Interviewer: The target is a bacterial acylphosphatase: MSTDGKTIRVVIRGRVQGVSYRAWTKKQADRHGVAGWVRNLPDRTVEALFSGPAEAVDALLAACRRGPFAARVDGIEVSEEAEPAPGAGFNIRA

The starting binder is a nanobody, numbered sequentially along its chain: DVQLVESGGGLVQPGGSLRLSCAASGRISGILMMGWFRQAPGKAREFVVAINFLGGTDDAVSLEGRFTISRDNAKNTVYLQINSLRPEDTAVYYCASSRFWSRTGYDILSEYSYWGQGTLVTVSS

Backbone model:
């Protein structure tokens, strides 16, 4: 089992705003022990930063492909490796 | 920042099999798709098969299931198993990857950002 840390920034497209996607993502991140944040963007996408053990970040990314029941994920982009989250926990941002 | 190196090409007889490898290195932590394309002389580059970050695959229907992709995450390598080789399979085979996944974009060349140099497969009697 890998213990290497991983930090990724992701943009999620589809029917992902107004469907509790951010709240669902925070619940998943907390379950997997992943730090970071999630927010809605003006272009109707969801942006997030996932930081934590590589296996946990990969599991969270896999969960985000599915999303909550009302969501439909049509695309995911990993755009850059961001610096690690400054603290513990996972937050919804404005 | 992603390097892809294909290997395993060569001369094979019709009906034979061949396994190609594509090793990925560099900034690979965000790769969501890896796939194989091929280009025969005088033809456009065409989709063969791809695998997403969850292990889901899609292959070109015209190839009749003779081409199978697999992945070894520990080695950051994907493989192309080619069975029942035919002369029309002669082509340069390219490995490609993307930091983008879409529900329906497995076969769209422009969605793949990183490409290897290719490996030649020649099928002749």
């Amino acid at each position: 089992m890998s213990t290497d840390g991983k930090t990724i920034r992701v943009v999620i497209r589809g029917r992902v705003q107004g469907v509790s996607y951010r709240a669902w993502t925070k619940k998943q991140a907390d379950r997997h022990g992943v730090a970071g944040w999630v927010r809605n963007l003006p272009d109707r996408t969801v942006e997030a930063l996932f930081s934590g053990p590589a296996e946990a970040v990969d599991a969270l990314l896999a969960a985000c492909r599915r999303g909550p029941f009302a969501a439909r994920v049509d695309g995911i982009e990993v755009s850059e490796e961001a610096e690690p989250a400054p603290g513990a926990g996972f937050n919804i941002r404005a | 920042d992603v390097q892809l190196v294909e290997s395993g090409g060569g001369l094979v007889q019709p009906g034979g099999s061949l396994r190609l490898s594509c090793a990925a290195s560099g900034r690979i932590s965000g790769i969501l798709m890896m796939g194989w394309f091929r280009q025969a002389p005088g033809k456009a580059r065409e989709f063969v098969v791809a695998i997403n970050f969850l292990g889901g695959t899609d292959d070109a229907v015209s190839l009749e299931g003779r081409f199978t992709i697999s992945r070894d995450n520990a080695k950051n390598t994907v493989y192309l198993q080619i069975n029942s080789l035919r002369p029309e399979d002669t082509a340069v085979y390219y490995c490609a990857s993307s930091r983008f996944w879409s529900r329906t974009g497995y076969d769209i060349l422009s969605e793949y950002s990183y490409w290897g140099q290719g490996t030649l497969v020649t099928v002749s009697s």

Where do they meet?

Designer: Along the target's strand from Arg72 to Glu80 and a neighbouring helix bearing Leu61, Ala62 and Arg65. The binder's CDR3 pairs backbone to backbone with that strand, CDR2 meets the helix, and CDR1 lies by target Val78. All structures and binding changes here are computed, not measured.

Interviewer: What's your verdict on glutamine in place of the binder's Phe100 and leucine in place of Trp101?

Designer: Strongly unfavourable; predicted binding plunges, with no reliable pose. Phe100 lies against target Arg13, Ile76 and Glu77, while Trp101 covers Arg65 and Val73 through Ile76. Losing both rings probably strips away too much packing.

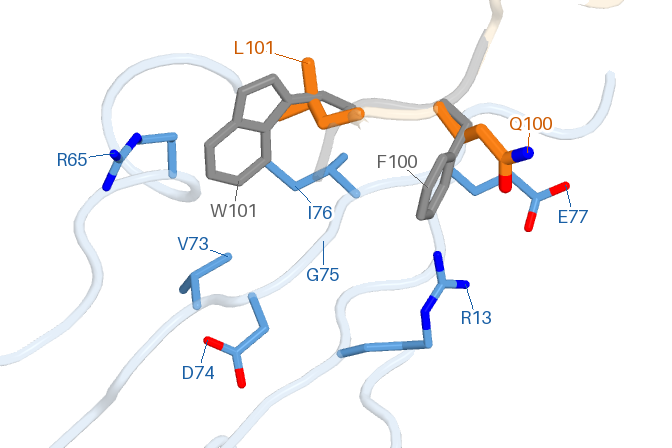
Leucine 101 and glutamine 100 on the earlier pose near target Arg13, Arg65 and Ile76, with old side chains gray, new ones orange and target residues blue. Each close-up shows one of several predicted models, with close polar atoms joined by dashes; the text goes by what most predictions agree on, which may be fewer bonds.

Interviewer: Could methionine in place of Gly30, phenylalanine in place of Arg99, asparagine in place of Phe100 and isoleucine in place of Arg103 tighten the hold?

Designer: No, the predicted hold is looser. Met30 reaches target Ile8 and Val78 through Glu80, and Phe99 keeps the backbone bond to Val78. But Asn100 touches only Glu77, and Ile103 loses the salt bridge to Asp74 and hydrogen bond to Val73. Those losses may outweigh the gain.

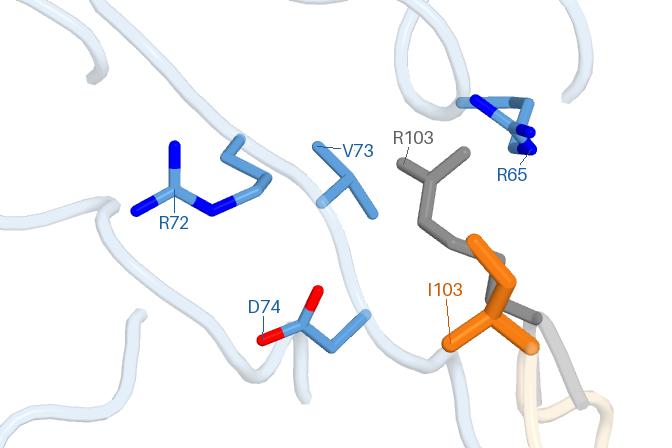
Isoleucine 103 beside target Arg72, Val73 and Asp74.

Interviewer: My budget covers only improvements. Does leucine in place of Phe53, with glycine in place of Phe100, qualify?

Designer: It doesn't; predicted binding falls sharply, leaving no credible pose. Phe53 rests on target Leu61 and Arg65. Shrinking it while removing the side chain at 100 plausibly weakens helix and strand contacts together.

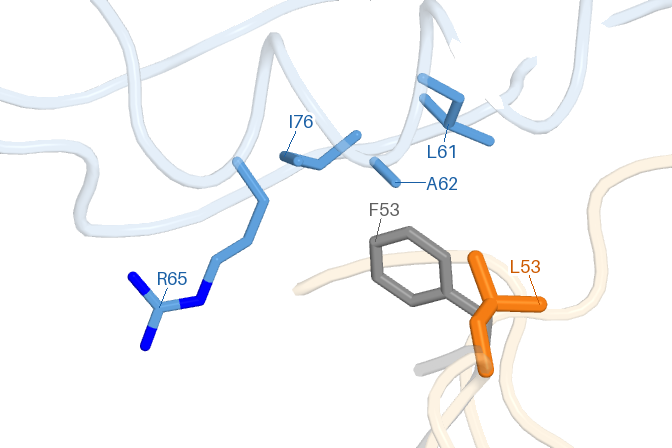
Leucine 53 on the earlier pose, near target Leu61 and Arg65.

Interviewer: How do you judge alanine in place of Gly30 and aspartate in place of Ser102?

Designer: Very unfavourable; the prediction finds no dependable complex. Both original residues only graze the target, so lost contacts explain little. Aspartate might be repelled by target Asp74.

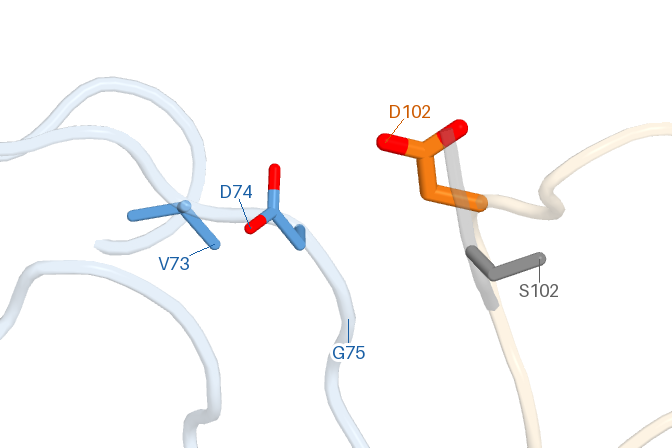
Aspartate 102 on the earlier pose, near target Asp74 and Gly75.

Interviewer: Would glutamate in place of Ser29, phenylalanine in place of Leu54, valine in place of Phe100 and tyrosine in place of Trp101 grip better?

Designer: No, the predicted grip is far looser, and placement is uncertain. Leu54's fit against target Ala62 and Arg65 is altered along with CDR3's packing. Tyrosine may cover less strand than tryptophan, but the mutations can't be separated.

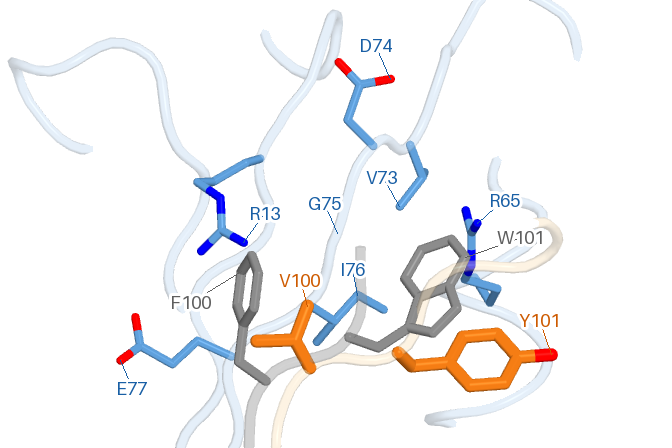
Tyrosine 101 and valine 100 near target Arg65, Ile76 and Glu77.

Interviewer: Is aspartate in place of Leu32, with tyrosine in place of Phe100, worth funding?

Designer: No; predicted binding drops steeply, without a trustworthy pose. Leu32 sits on target Ile76 and Val78, a greasy patch where burying a charge should be costly. The tyrosine could contribute too.

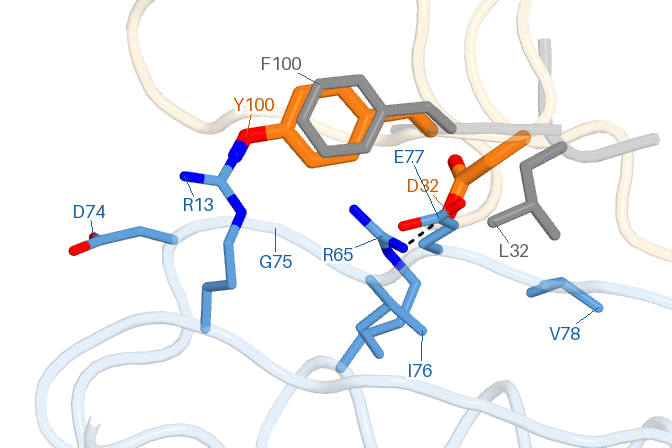
Tyrosine 100 and aspartate 32 near target Ile76, Glu77 and Val78.

Interviewer: Your verdict on aspartate in place of Gly30, threonine in place of Leu54, leucine in place of Arg99 and tyrosine in place of Arg103?

Designer: Heavily unfavourable in the prediction, with no settled pose. Tyrosine can't reproduce Arg103's salt bridge to target Asp74, and threonine offers the helix less hydrophobic surface. Either might matter.

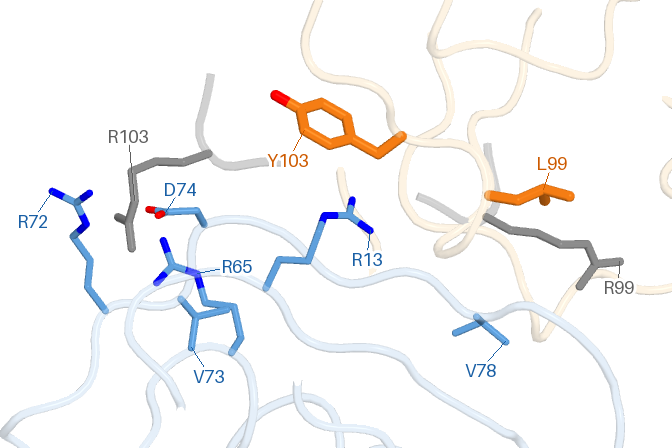
Tyrosine 103 and leucine 99 on the earlier pose, near target Asp74 and Val78.

Interviewer: Could phenylalanine in place of Gly30 and aspartate in place of Phe53 hold more tightly?

Designer: No, the modelled hold weakens. Phe30 gains packing on target Ile8 and Val78 through Glu80, Asp53 forms a salt bridge with Arg65, and the binder's Arg99 forms one with Glu77. However, position 53 leaves target Leu61, and Phe100 leaves Ile76. Charge pairs apparently don't repay that hydrophobic packing.

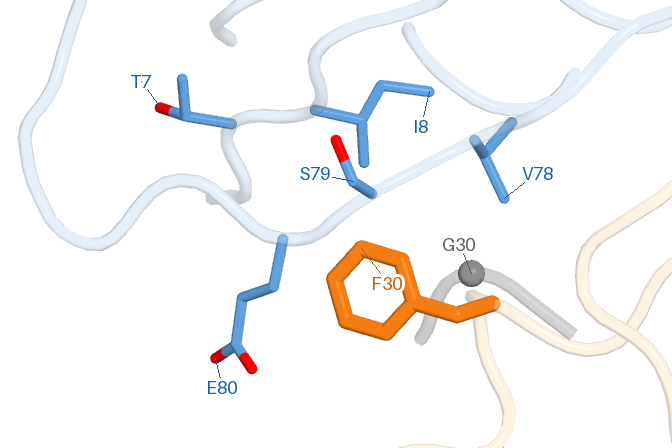
Phenylalanine 30 beside target Ile8, Val78 and Glu80.

Interviewer: Does my budget stretch to threonine in place of Arg27 and tyrosines in place of Leu54, Trp101 and Arg103?

Designer: It doesn't; predicted binding is far weaker, with no convincing pose. Arg27 has no steady contact to lose, so I suspect the others, especially Trp101 and Arg103, which both grip the target strand.

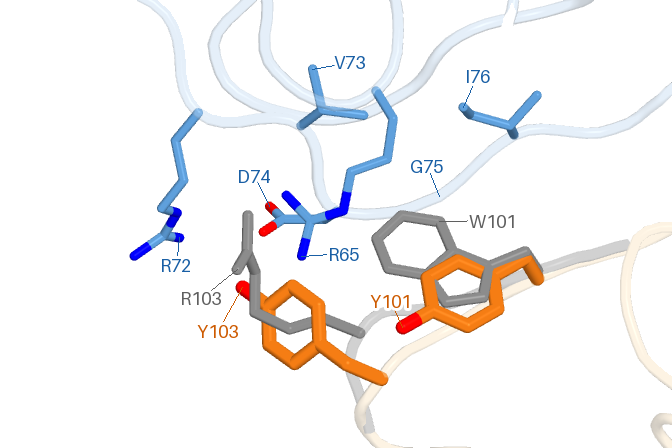
Tyrosines 101 and 103 on the earlier pose, near target Arg65, Asp74 and Ile76.

Interviewer: What about lysine in place of Arg27, arginine in place of Ser29, isoleucine in place of Phe53 and aspartate in place of Ser102?

Designer: Strongly unfavourable; no clear complex is predicted. Ser29 brushes target Lys6, so arginine there could bring like charges together, as could Asp102 near target Asp74. The helix also loses Phe53's ring.

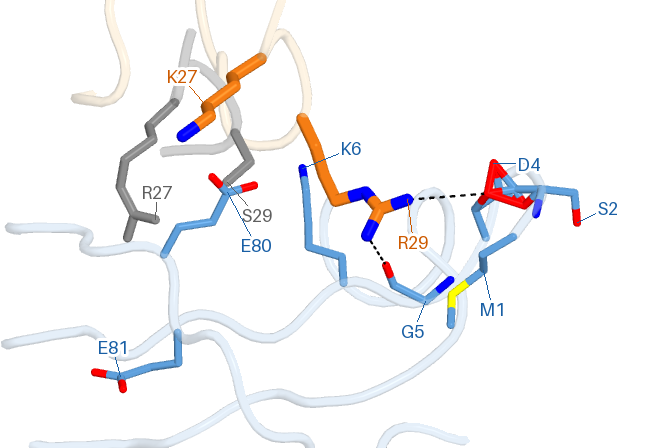
Arginine 29 and lysine 27 near target Lys6 and Glu80.

Interviewer: Would lysine in place of Arg27, tyrosines in place of Ser29 and Phe53, and aspartate in place of Arg103 firm up the hold?

Designer: No, it's predicted to be much looser, with the pose unresolved. Reversing the charge at 103 would turn attraction to target Asp74 into repulsion, a plausible but unisolated cause.

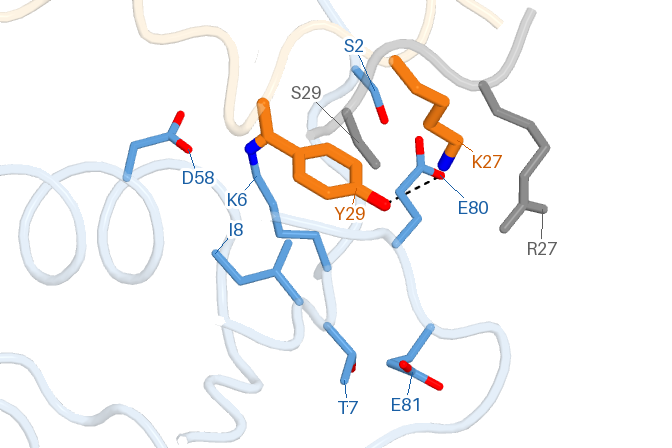
Tyrosine 29 and lysine 27 near target Lys6, Ile8 and Glu80.

Interviewer: Does lysine in place of Leu32, with proline in place of Ser102, earn funding?

Designer: No; computed binding falls a long way, and docking is unreliable. Lysine brings charge to target Ile76 and Val78, while proline may distort the loop between the backbone bonds of Trp101 and Arg103.

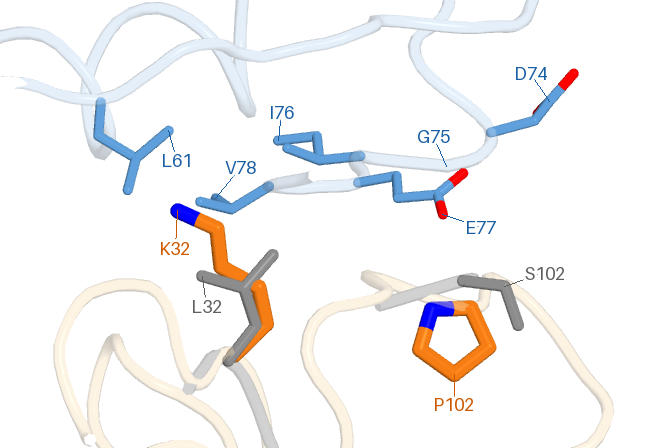
Lysine 32 and proline 102 on the earlier pose, near target Asp74, Ile76 and Val78.

Interviewer: What's the verdict on asparagine in place of Arg99 and arginine in place of Phe100?

Designer: Favourable; predicted binding goes up, and this variant becomes the working design. Asn99 keeps the backbone bond to target Val78. Arg100 gives up phenylalanine's contacts with Arg13 and Ile76, but still lies along Glu77 and adds a salt bridge to it. That pairing may explain the gain, though both mutations come together. So position 100 needn't be aromatic.

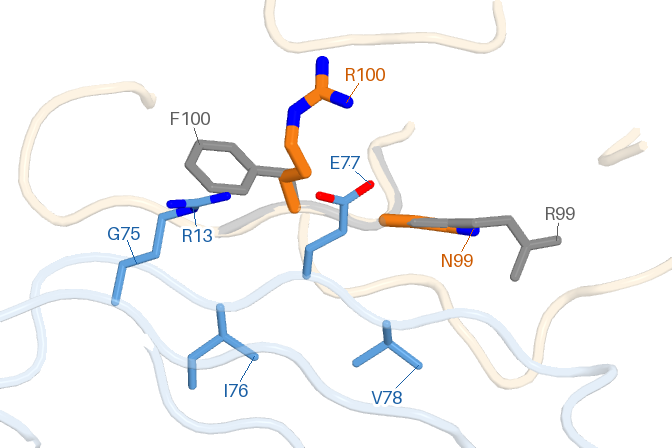
Arginine 100 and asparagine 99 beside target Glu77 and Val78.

Interviewer: From there, could tyrosine in place of Leu32, phenylalanine in place of Asn99, and asparagines in place of Arg100 and Arg103 tighten it?

Designer: No, the predicted hold is far looser, with no firm pose. Neutral asparagines can't keep the salt bridges to target Glu77 and Asp74, and tyrosine may crowd Leu32's patch.

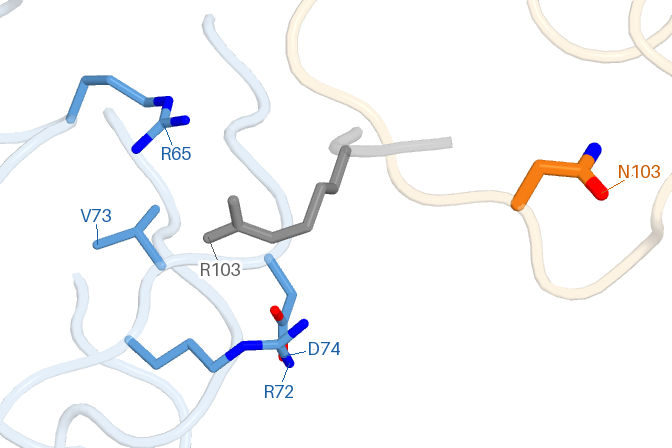
Asparagine 103 on the earlier pose, near target Arg72 and Asp74.

Interviewer: Should I pay for leucine in place of Gly30, tryptophan in place of Phe53, lysine in place of Asp58 and leucine in place of Ile108?

Designer: Yes; predicted binding rises, and all four join the working design. Leu30 settles against target Val78, Ser79 and Glu80, where glycine hardly reached. Phe53 was down to touching Leu61, whereas Trp53 spans Leu61, Arg65 and Ile76. The binder's Asn99 also gains a hydrogen bond to target Val78's backbone. Lys58 and Leu108 make no steady contact, so added packing is the likelier explanation.

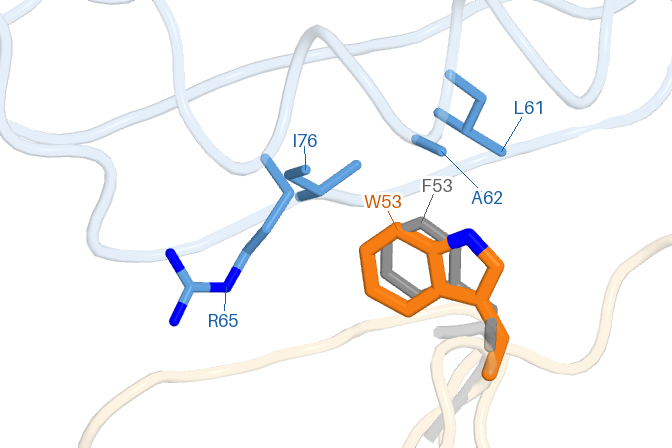
Tryptophan 53 beside target Leu61, Arg65 and Ile76.

Interviewer: How do you rate aspartate in place of Asn52 and glycine in place of Ser110?

Designer: Neutral; predicted binding is about flat, so the working design stands. Asp52 gains a salt bridge to target Arg65, and Ser29 meets target Lys6, but Arg103 loses its packing against Asp74. Position 110 stays out of contact.

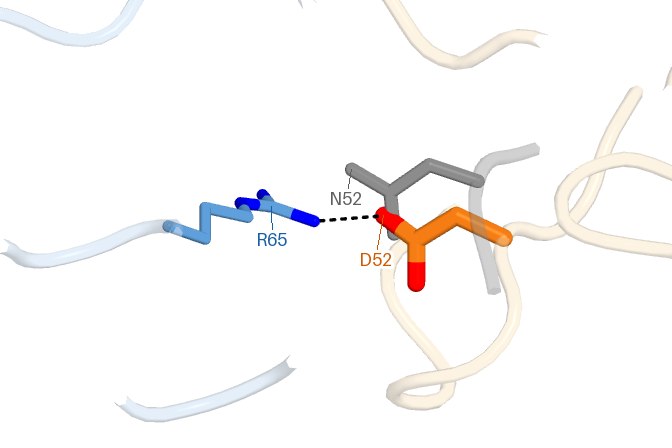
Aspartate 52 beside target Arg65.

Interviewer: Could threonine in place of Ile28, again with aspartate in place of Asn52, hold tighter?

Designer: No, the predicted hold stays similar, so neither is kept. Position 28 has no steady contact, and the same gains and loss recur. The new salt bridge may merely repay the cost of taking water away from its charges.

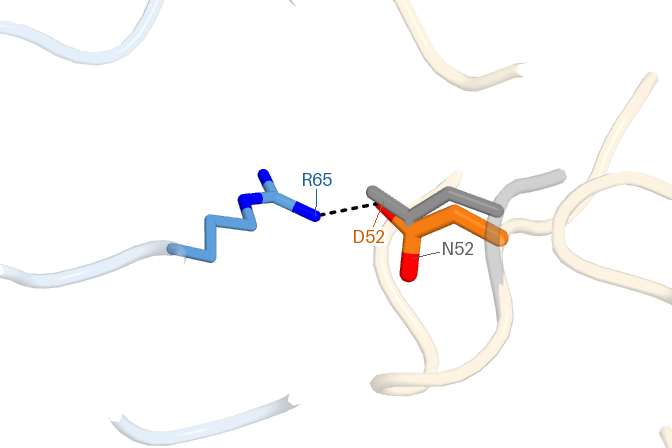
Aspartate 52 with target Arg65.

Interviewer: Do methionine in place of Leu30, glycine in place of Leu32, isoleucine in place of Leu54 and asparagine in place of Arg103 qualify for funding?

Designer: They don't; predicted binding drops heavily, with no believable pose. Glycine would uncover target Ile76 and Val78, and asparagine forfeits the charge pair with Asp74. These look costlier than the two conservative swaps.

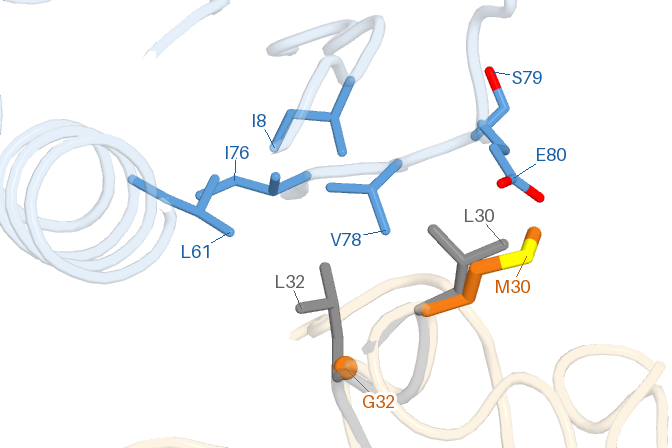
Methionine 30 and glycine 32 on the earlier pose, near target Ile76, Val78 and Glu80.

Interviewer: Your verdict on tryptophan in place of Arg27, isoleucine in place of Trp53, aspartate in place of Asn99 and lysine in place of Arg100?

Designer: Strongly unfavourable; the prediction yields no secure pose. Arg27 now forms a salt bridge with target Glu80, which tryptophan can't. Isoleucine probably can't span Trp53's patch, and Asp99 adds negative charge near target Glu77.

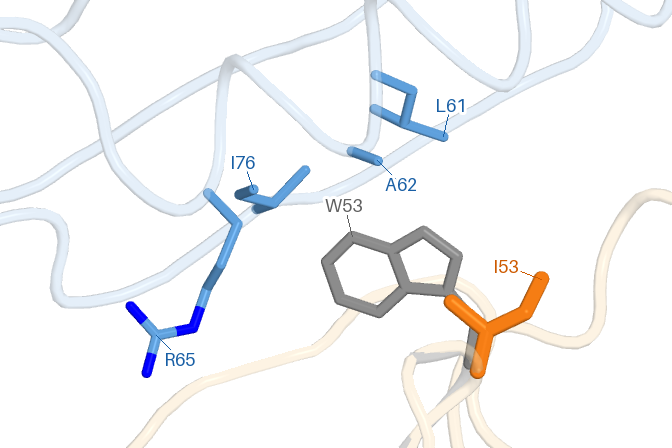
Isoleucine 53 on the earlier pose, near target Leu61, Arg65 and Ile76.

Interviewer: Which design comes out best?

Designer: The one carrying Leu30, Trp53, Lys58, Asn99, Arg100 and Leu108, with a confident modelled interface and far better predicted binding than the start: DVQLVESGGGLVQPGGSLRLSCAASGRISLILMMGWFRQAPGKAREFVVAINWLGGTKDAVSLEGRFTISRDNAKNTVYLQINSLRPEDTAVYYCASSNRWSRTGYDLLSEYSYWGQGTLVTVSS

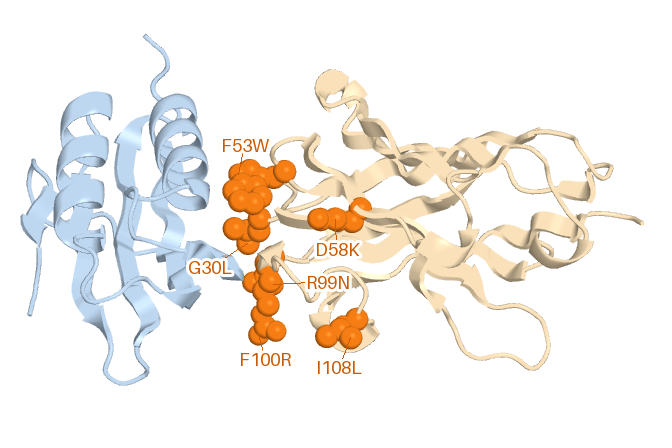
The final complex, target pale blue and binder pale orange, with side chains that differ from the start as orange spheres.

Interviewer: What does this target want from a binder?

Designer: The predictions favour backbone pairing from binder positions 99, 101 and 103 to target Val78, Ile76 and Asp74. Around that, they favour tryptophans at 53 and 101 over target Arg65 and Ile76, and leucines at 30, 32 and 54 against Val78 and the helix. Arginines at 27, 100 and 103 match the target's acidic Glu80, Glu77 and Asp74, while a small serine at 102 hydrogen-bonds to target Arg13.

They disfavour charge at 32, smaller side chains at 53 or 101, aspartate or proline at 102, and losing Arg103. An extra salt bridge to target Arg65 brings no predicted net gain. Since every variant combines mutations, each single-position preference remains an inference.